# Fitting a nanobody to the strands of a cupin protein

The site on this cupin domain-containing protein poses a mixed chemical problem. Its strands carry aromatic and aliphatic side chains alongside acidic ones, so a binder has to cover nonpolar surface without stripping water from charged groups and leaving them unpaired.

Target sequence: MKHFLSSLLLIVTATSVSASAKDFDAVAAAPGSHRVLMEDDKIRVLRVEVAPGATEPVHDHRWPSVMYFEQPQPITYIEYKLVDGRPAETDRFDAPALNAAQTVRGEPEGLHAVMNRGTAPFVAVRIEFKDGNPSHTR

Starting binder, a 118-residue nanobody (VHH): EVQLVESGGGLVQPGGSLRLSCAASGFTFSDYHMSWVRQAPGKGLEWIGRIKLGGGTSYNPSLQSLVTISRDNSKNTLYLQMNSLRAEDTATYYCARQVFGGNAFDYWGQGTTVTVSS

The two are predicted to dock like this:
Amino acid sequence: MKHFLSSLLLIVTATSVSASAKDFDAVAAAPGSHRVLMEDDKIRVLRVEVAPGATEPVHDHRWPSVMYFEQPQPITYIEYKLVDGRPAETDRFDAPALNAAQTVRGEPEGLHAVMNRGTAPFVAVRIEFKDGNPSHTR
Amino acid sequence: EVQLVESGGGLVQPGGSLRLSCAASGFTFSDYHMSWVRQAPGKGLEWIGRIKLGGGTSYNPSLQSLVTISRDNSKNTLYLQMNSLRAEDTATYYCARQVFGGNAFDYWGQGTTVTVSS
Repeated sequence: MKHFLSSLLLIVTATSVSASAKDFDAVAAAPGSHRVLMEDDKIRVLRVEVAPGATEPVHDHRWPSVMYFEQPQPITYIEYKLVDGRPAETDRFDAPALNAAQTVRGEPEGLHAVMNRGTAPFVAVRIEFKDGNPSHTR
Repeated sequence: EVQLVESGGGLVQPGGSLRLSCAASGFTFSDYHMSWVRQAPGKGLEWIGRIKLGGGTSYNPSLQSLVTISRDNSKNTLYLQMNSLRAEDTATYYCARQVFGGNAFDYWGQGTTVTVSS
């Protein structure tokens, strides 16, 4: 847990750049819904799980990925941006559950949170490619 | 079978504008959020923005002032309007069918190439 207090001072208005801390990385910011299954210098594999009715903490995903939606659920996807160093919701939209498990390509995602609107856990496996950002070909 | 076909690419001068189209078939277009993604030569993929089922849009903040995404559900067509183009906007532009979970895409088009050059 690093910075991201309500310290109003100059820090966060800088948007950015330097302490470019990984404080919003999914594993750091949302450890309750992101468990590392394996990691080396090329890939990180996460099990993503969001309990029924739960909403994740705000986090991002900085690498392109392949995602396997093992147990899809209807969800609400909530988008954020930083305002004075704090996440502020900018939009949200609902998505229905996929009819069946499927595997898809994922692009990096900015600050967001997933709310599981279903009655069963939302479960996915995310394989993140560390070499693919942003010079990786698709 | 799902198909997405981009068109409208080509050579454009710096400062110019271009409108790209994506023709969709093989699925109920109006049931899906859709995105545009681009890849400059030698670079990774860069998400441009999405248009949601109800017509609302979200954009990559670094591109927001340059692009507008729209759709015409009666024609199964997605559009990308680009303005004030610069050399760094040279890329292959793809439309992609979004499945929910953020920037997750199950089908992609072949892409259309935009070259910004004097």

All structures and outcomes here came from comparing computed models of the complex, and none was measured. Numbering is sequential along each chain rather than by an antibody scheme. At each step, a script made mutations in the best design so far.

## Step 1: H33W/F100W

In the starting binder, His33 of CDR1 lay against the target's Phe93, and Phe100 of CDR3 against its Ile75. After H33W/F100W, predicted affinity was much higher, and both mutations were kept.

Trp33 still met Phe93, while Trp100 reached the target's Met67, Phe69, Ile75, Tyr77, Val114 and Phe122 and hydrogen-bonded to Glu109. The binder shifted: its backbone hydrogen bond with target Glu107 passed from Asn103 to Gly102, and its Arg50 lost a salt bridge to target Glu79. An indole offers both a broad nonpolar face and an NH donor, which plausibly suited this pocket, although neither mutation was tested alone.

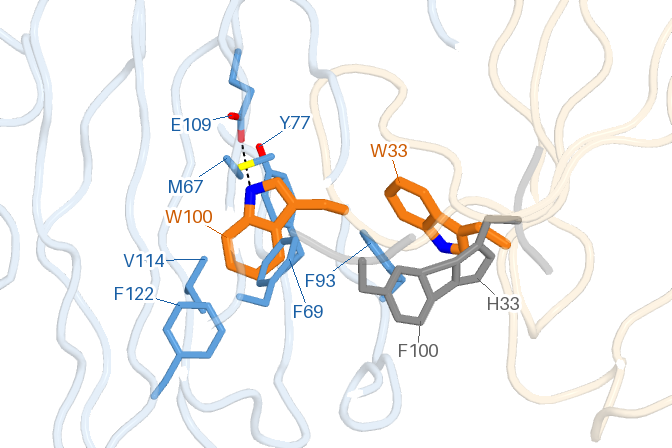
F100W and H33W (old side chains gray, new orange) with target residues in blue, including Phe69, Tyr77, Phe93 and Glu109. Dashes in these pictures mark polar contacts in a single prediction; some don't hold up in repeat predictions, and the text doesn't count them.

## Step 2: S58Y/G102A/N103D

Ser58 of CDR2 grazed target Asp91, while Gly102 and Asn103 of CDR3 both hydrogen-bonded to target Glu107. In this variant, the interaction was predicted to be disfavoured, so the step 1 design stayed.

Tyr58 reached the target's Thr137 and Arg138, but the binder moved, both hydrogen bonds to Glu107 disappeared, and its Lys52 lost a salt bridge to Asp91. These losses, or placing Asp103 beside a glutamate, may have outweighed the new contacts.

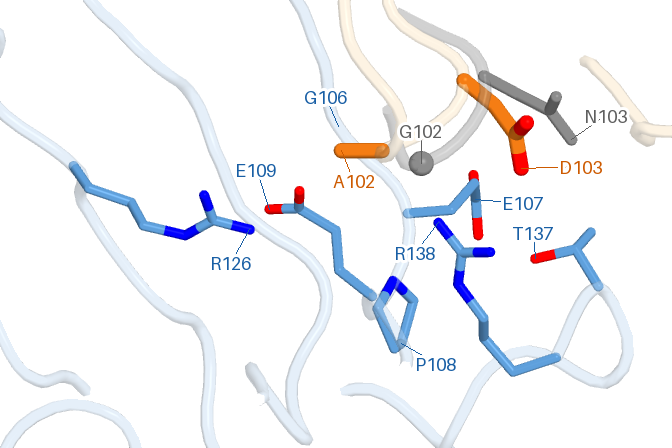
G102A and N103D with target residues including Gly106, Glu107 and Glu109.

## Step 3: W33M/G101R

Binder Trp33 rested on target Phe93, and Gly101 of CDR3 lightly touched the target's Tyr77, Phe93 and Glu109. The predicted outcome was a large loss of affinity, and the pair was dropped.

Met33 kept the Phe93 contact, while Arg101 lay against Tyr77 and Phe93 and formed a salt bridge with target Glu79. These apparently favourable contacts do not explain the loss. One possibility is that the loop needed glycine's backbone freedom.

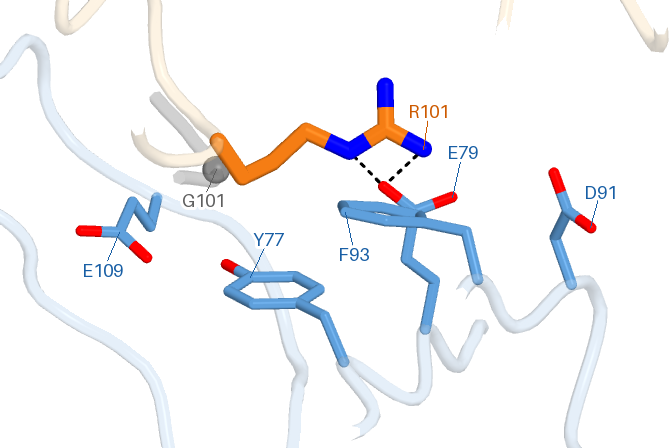
G101R with the target's Tyr77, Glu79, Asp91, Phe93 and Glu109.

## Step 4: L53P/V99K/G102R

The binder's Leu53 (CDR2) contacted target Asp94, Val99 (CDR3) contacted target Leu98, and Gly102 held the backbone bond to Glu107. Owing to these mutations, the modelled complex weakened greatly, and they were discarded.

The variant could not be placed reliably on the target, so its contacts are unknown. Proline may have distorted CDR2, or the long, charged side chains may have fitted poorly in CDR3.

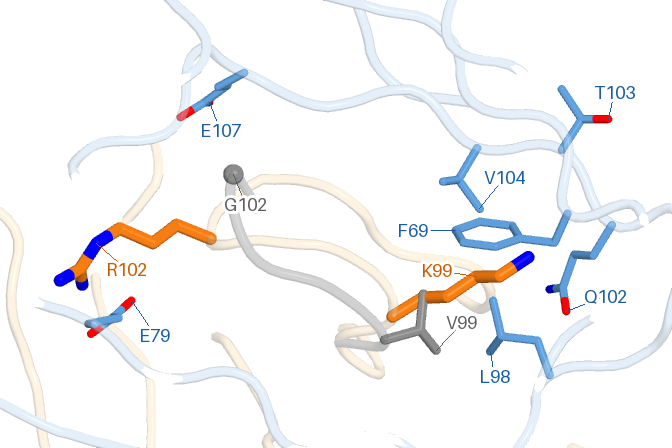
G102R and V99K, overlaid on the earlier design's pose, with target residues including Glu79, Leu98 and Glu107.

## Step 5: D31K/W33L/N103F

Asp31 of CDR1 skirted the target's Asp94 and Pro96, Trp33 covered its Phe93, and Asn103 hydrogen-bonded to its Glu107. This variant's computed binding was stronger than that of the best design so far, which it replaced.

Lys31 stayed peripheral, Leu33 kept the Phe93 contact, and Phe103 leaned on Glu107 without the hydrogen bond. Binder Arg50 now formed salt bridges with the target's Glu79 and Asp91 and touched Phe93. The smaller leucine may have made room for Arg50, and the charge reversal may have suited an acidic surface, but the contributions were not separated.

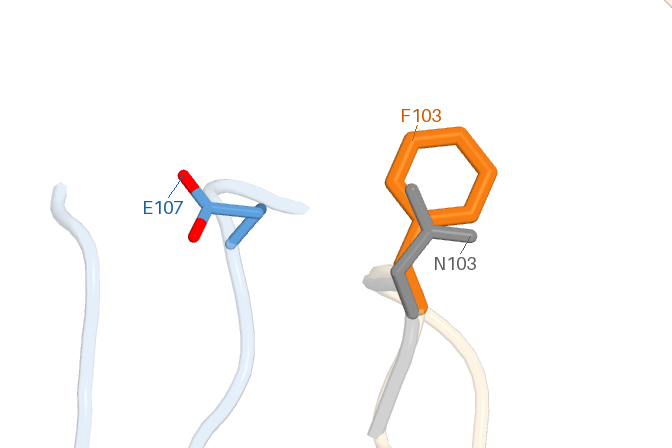
N103F with the target's Glu107.

## Step 6: K52F/F105D

Lys52 of CDR2 formed a salt bridge with target Asp91, hydrogen-bonded to the Arg92 backbone and lay along Phe93. Phe105 of CDR3 only brushed target Arg105. When modelled, K52F/F105D appeared to impair binding severely and was rejected.

No dependable binding geometry emerged. Phenylalanine cannot replace lysine's polar bonds, a likely cost, and Asp105 also added negative charge to a binder facing an acidic site.

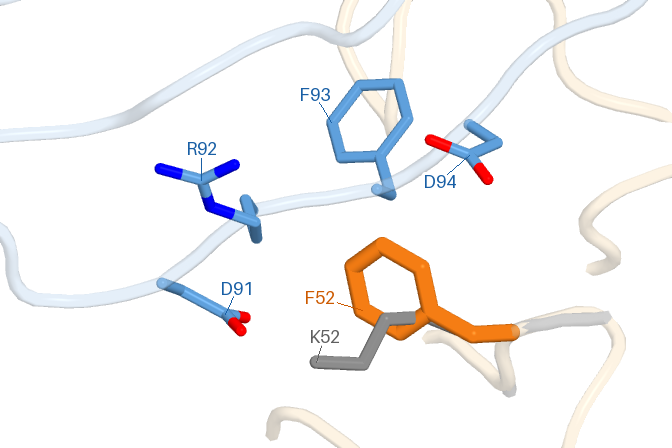
K52F, overlaid on the earlier design's pose, with the target's Asp91, Arg92, Phe93 and Asp94.

## Step 7: Y32M/S58A/Q98M

Tyr32 of CDR1 sat against target Pro96, Ser58 by now hydrogen-bonded to target Asp91, and Gln98 of CDR3 grazed target Phe93. After these mutations, predicted affinity was much lower, and none was kept.

The methionines made much the same contacts as their predecessors, while Ala58 had no stable partner. The missing hydrogen bond hardly explains so large a fall. An aromatic ring may have matched proline better than a flexible chain did.

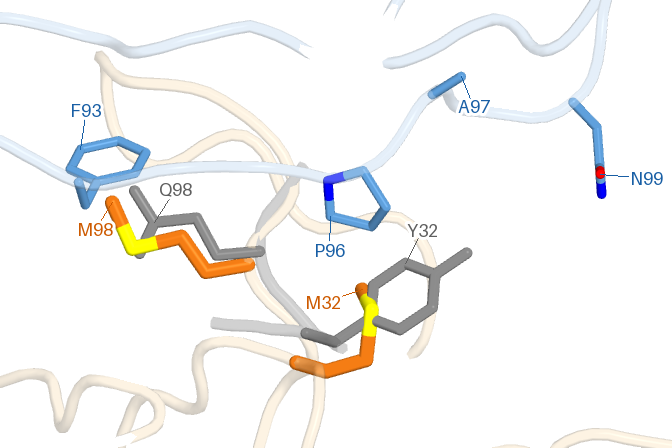
Y32M and Q98M with target residues including Phe93 and Pro96.

## Step 8: G102R/D106Q

In CDR3, Gly102 paired with the backbone of target Glu107, and Asp106 hydrogen-bonded to target Gln102. With G102R/D106Q, the interaction was expected to be disfavoured, and the step 5 design remained.

Gln106 preserved the bond to Gln102. Arg102 exchanged its backbone bond for a salt bridge to target Glu79, and binder Tyr32 left Pro96. As in step 2, replacing this glycine went with losing the backbone pairing, suggesting that a side chain interfered with it.

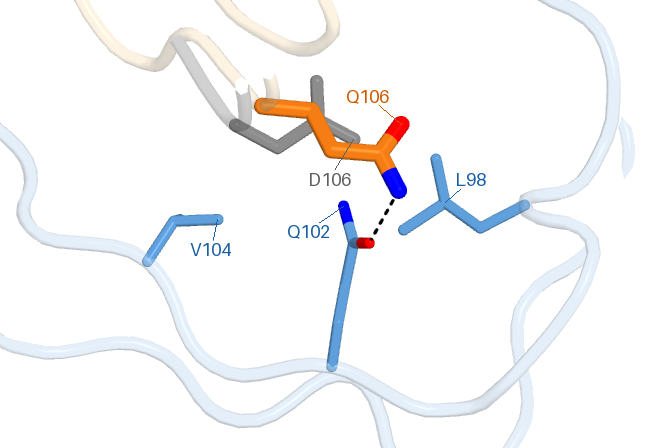
D106Q with the target's Leu98, Gln102 and Val104.

## Step 9: K31R/W100Q/A104V

Binder Trp100 filled the nonpolar pocket. Lys31 made only glancing contact with target Pro96, as did Ala104 of CDR3 with the target's Val104, Arg105 and Gly106. The prediction was a large loss of affinity, and the variant was set aside.

Gln100 retained only Phe69 of the pocket contacts, turning to target Leu98 and the backbones of Gln73 and Pro96. The new valine met the target's Phe69 and Val104, but the binder shifted and lost bonds to Asp91, Gln102 and Glu107. Vacating the pocket probably drove the loss.

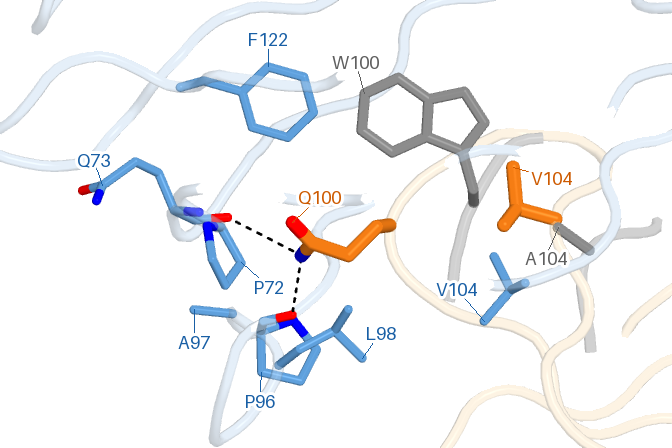
W100Q and A104V with target residues including Gln73, Pro96, Leu98 and Val104.

## Step 10: K52Q/Q98Y

Binder Lys52 engaged the target's Asp91, Arg92 and Phe93, whereas Gln98 scarcely reached Phe93. Owing to K52Q/Q98Y, the predicted complex weakened sharply, so neither was retained.

The model settled on no trustworthy arrangement. Glutamine can donate hydrogen bonds but lacks a charge, so this result and step 6 are consistent with a need for the salt bridge. The bulk of Tyr98 could also have been responsible.

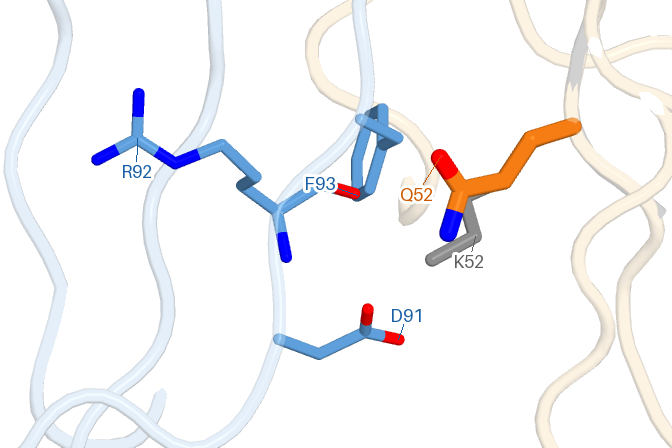
K52Q, overlaid on the earlier design's pose, with the target's Asp91, Arg92 and Phe93.

## Step 11: R97N/F105Y

Arg97 and Phe105 of CDR3 made marginal contact with the target's Gln102 and Arg105, respectively. Computed binding for this variant was far weaker than for the best design so far, which stayed in place.

Asn97 had no consistent target contact, Tyr105 remained marginal, and binder Tyr32 lost Pro96. Such small differences explain little, though the original residues may have supported the shape of CDR3.

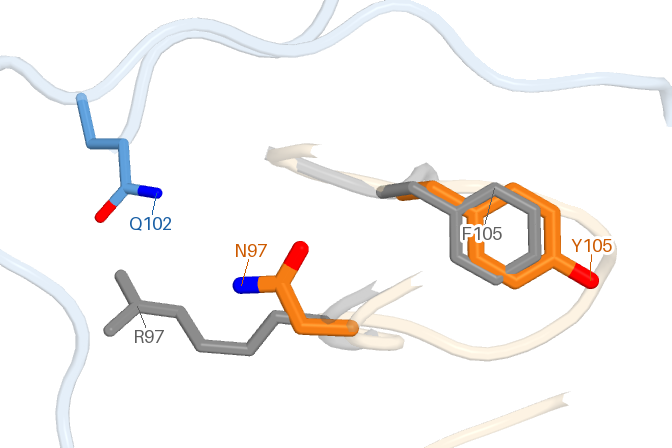
F105Y and R97N with the target's Gln102.

## Step 12: L53F/V99P/A104F

Binder Val99 nestled against the target's Leu98 and Val104, while Leu53 skimmed target Asp94 and Ala104 skimmed the strand around target Arg105. In the model, these mutations appeared to impair binding greatly, and they were dropped.

The binder's placement was too uncertain to give contacts. Proline may have bent the backbone next to Trp100, or either phenylalanine may have crowded the interface.

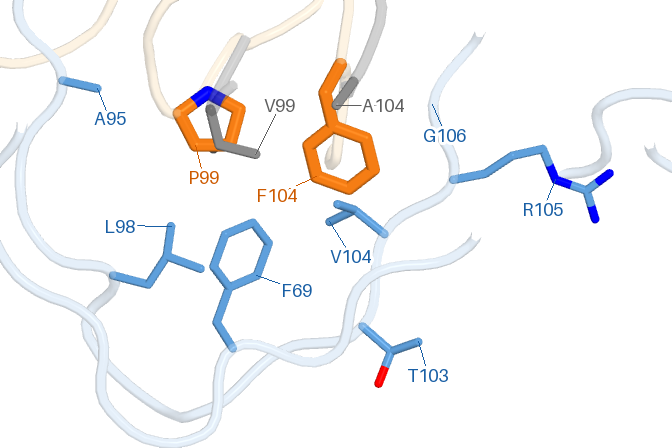
A104F and V99P, overlaid on the earlier design's pose, with target residues including Phe69, Leu98 and Val104.

## Step 13: Y32W/S58Q/G101F

Binder Tyr32 lay on target Pro96, Ser58 bonded to target Asp91, and Gly101 just reached the target's Tyr77, Phe93 and Glu109. After these mutations, expected affinity was much lower, and the step 5 design was retained.

Trp32 added contact with target Leu98, Gln58 hydrogen-bonded to target Glu79, and Phe101 pressed against Tyr77, Glu79 and Phe93. However, binder Arg50 lost both salt bridges and Lys52 lost its bond to target Arg92. The added bulk may have displaced these interactions or, as in step 3, the loop may have needed Gly101.

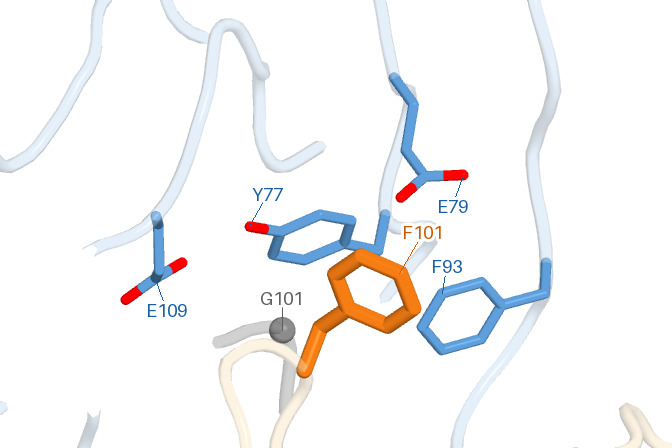
G101F with the target's Tyr77, Glu79, Phe93 and Glu109.

## Step 14: K31R/W100Q

This step repeated step 9 without A104V, changing Lys31 at the edge of target Pro96 and Trp100 in the pocket. The interaction was predicted to be strongly disfavoured, and the pair was rejected.

No reliable pose was found, but the loss evidently did not require A104V. Since K31R conserved the charge at a peripheral position, removing the indole was the likelier cause.

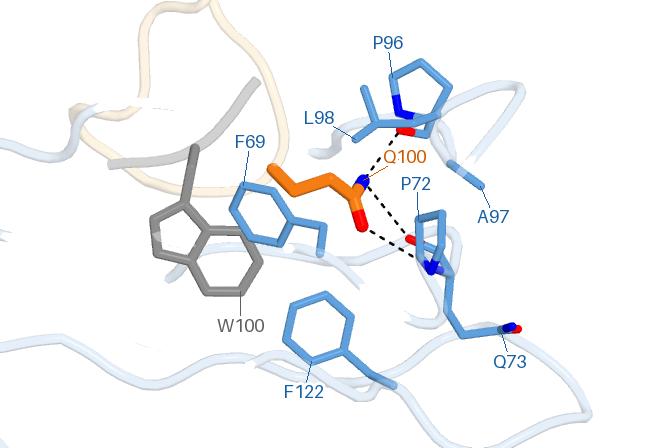
W100Q with target residues including Phe69, Gln73, Pro96 and Phe122.

## Step 15: L53S/F103Q

Binder Leu53 had only slight contact with target Asp94, and Phe103 leaned on target Glu107. The predicted outcome was a gain of affinity, and both mutations were kept.

Ser53 made no lasting contact, Gln103 merely brushed the target's Arg105 and Glu107, and binder Ser58 lost its bond to Asp91. The contacts do not account for the gain. Polar side chains may simply have been more comfortable than nonpolar ones beside these acidic residues.

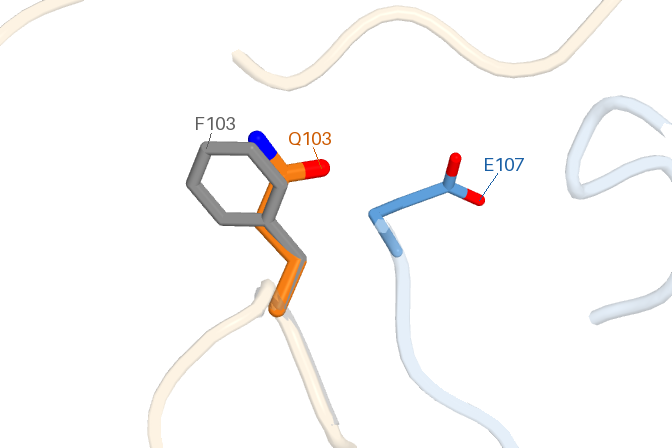
F103Q with the target's Glu107.

## What this target wants from a binder

The best design overall came from step 15. It carried D31K/H33L/L53S/F100W/N103Q and was predicted to bind far better than the start, with a confidently modelled interface.

Final sequence: EVQLVESGGGLVQPGGSLRLSCAASGFTFSKYLMSWVRQAPGKGLEWIGRIKSGGGTSYNPSLQSLVTISRDNSKNTLYLQMNSLRAEDTATYYCARQVWGGQAFDYWGQGTTVTVSS

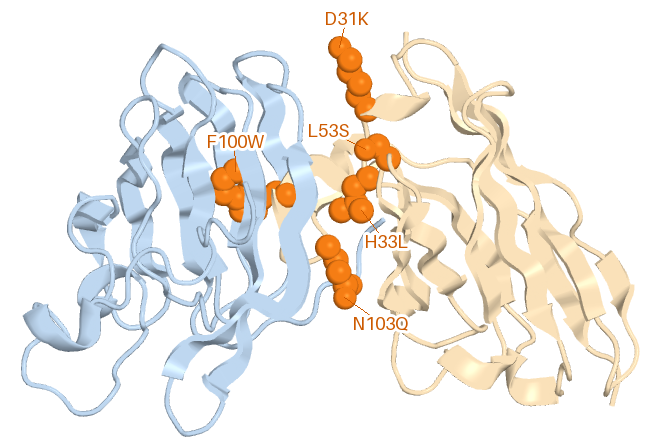
The whole final complex, with the target pale blue, the binder pale orange and side chains that differ from the start as orange spheres.

Because mutations always came in groups, preferences at single positions remain inferences. The predictions favour tryptophan at binder position 100, filling the target's pocket around Phe69, Ile75 and Tyr77 while bonding to Glu109. They favour valine just before it, against target Leu98, and glycines at 101 and 102, the latter pairing with the backbone of target Glu107.

They also favour positive charges at binder positions 50 and 52, facing the target's Glu79 and Asp91, although Arg50 was never varied. Leu33 on target Phe93, Tyr32 on Pro96, Asp106 bonded to Gln102 and framework Trp108 on Arg138 completed the interface, while positions 53 and 103 accepted neutral polar residues.

The predictions argue against removing the binder's Trp100 or Lys52, adding side chains at 101 or 102, and placing lysine or proline at 99. They also counsel caution at binder positions 97, 98 and 105, where residues made little target contact, yet every variant that changed one fared much worse.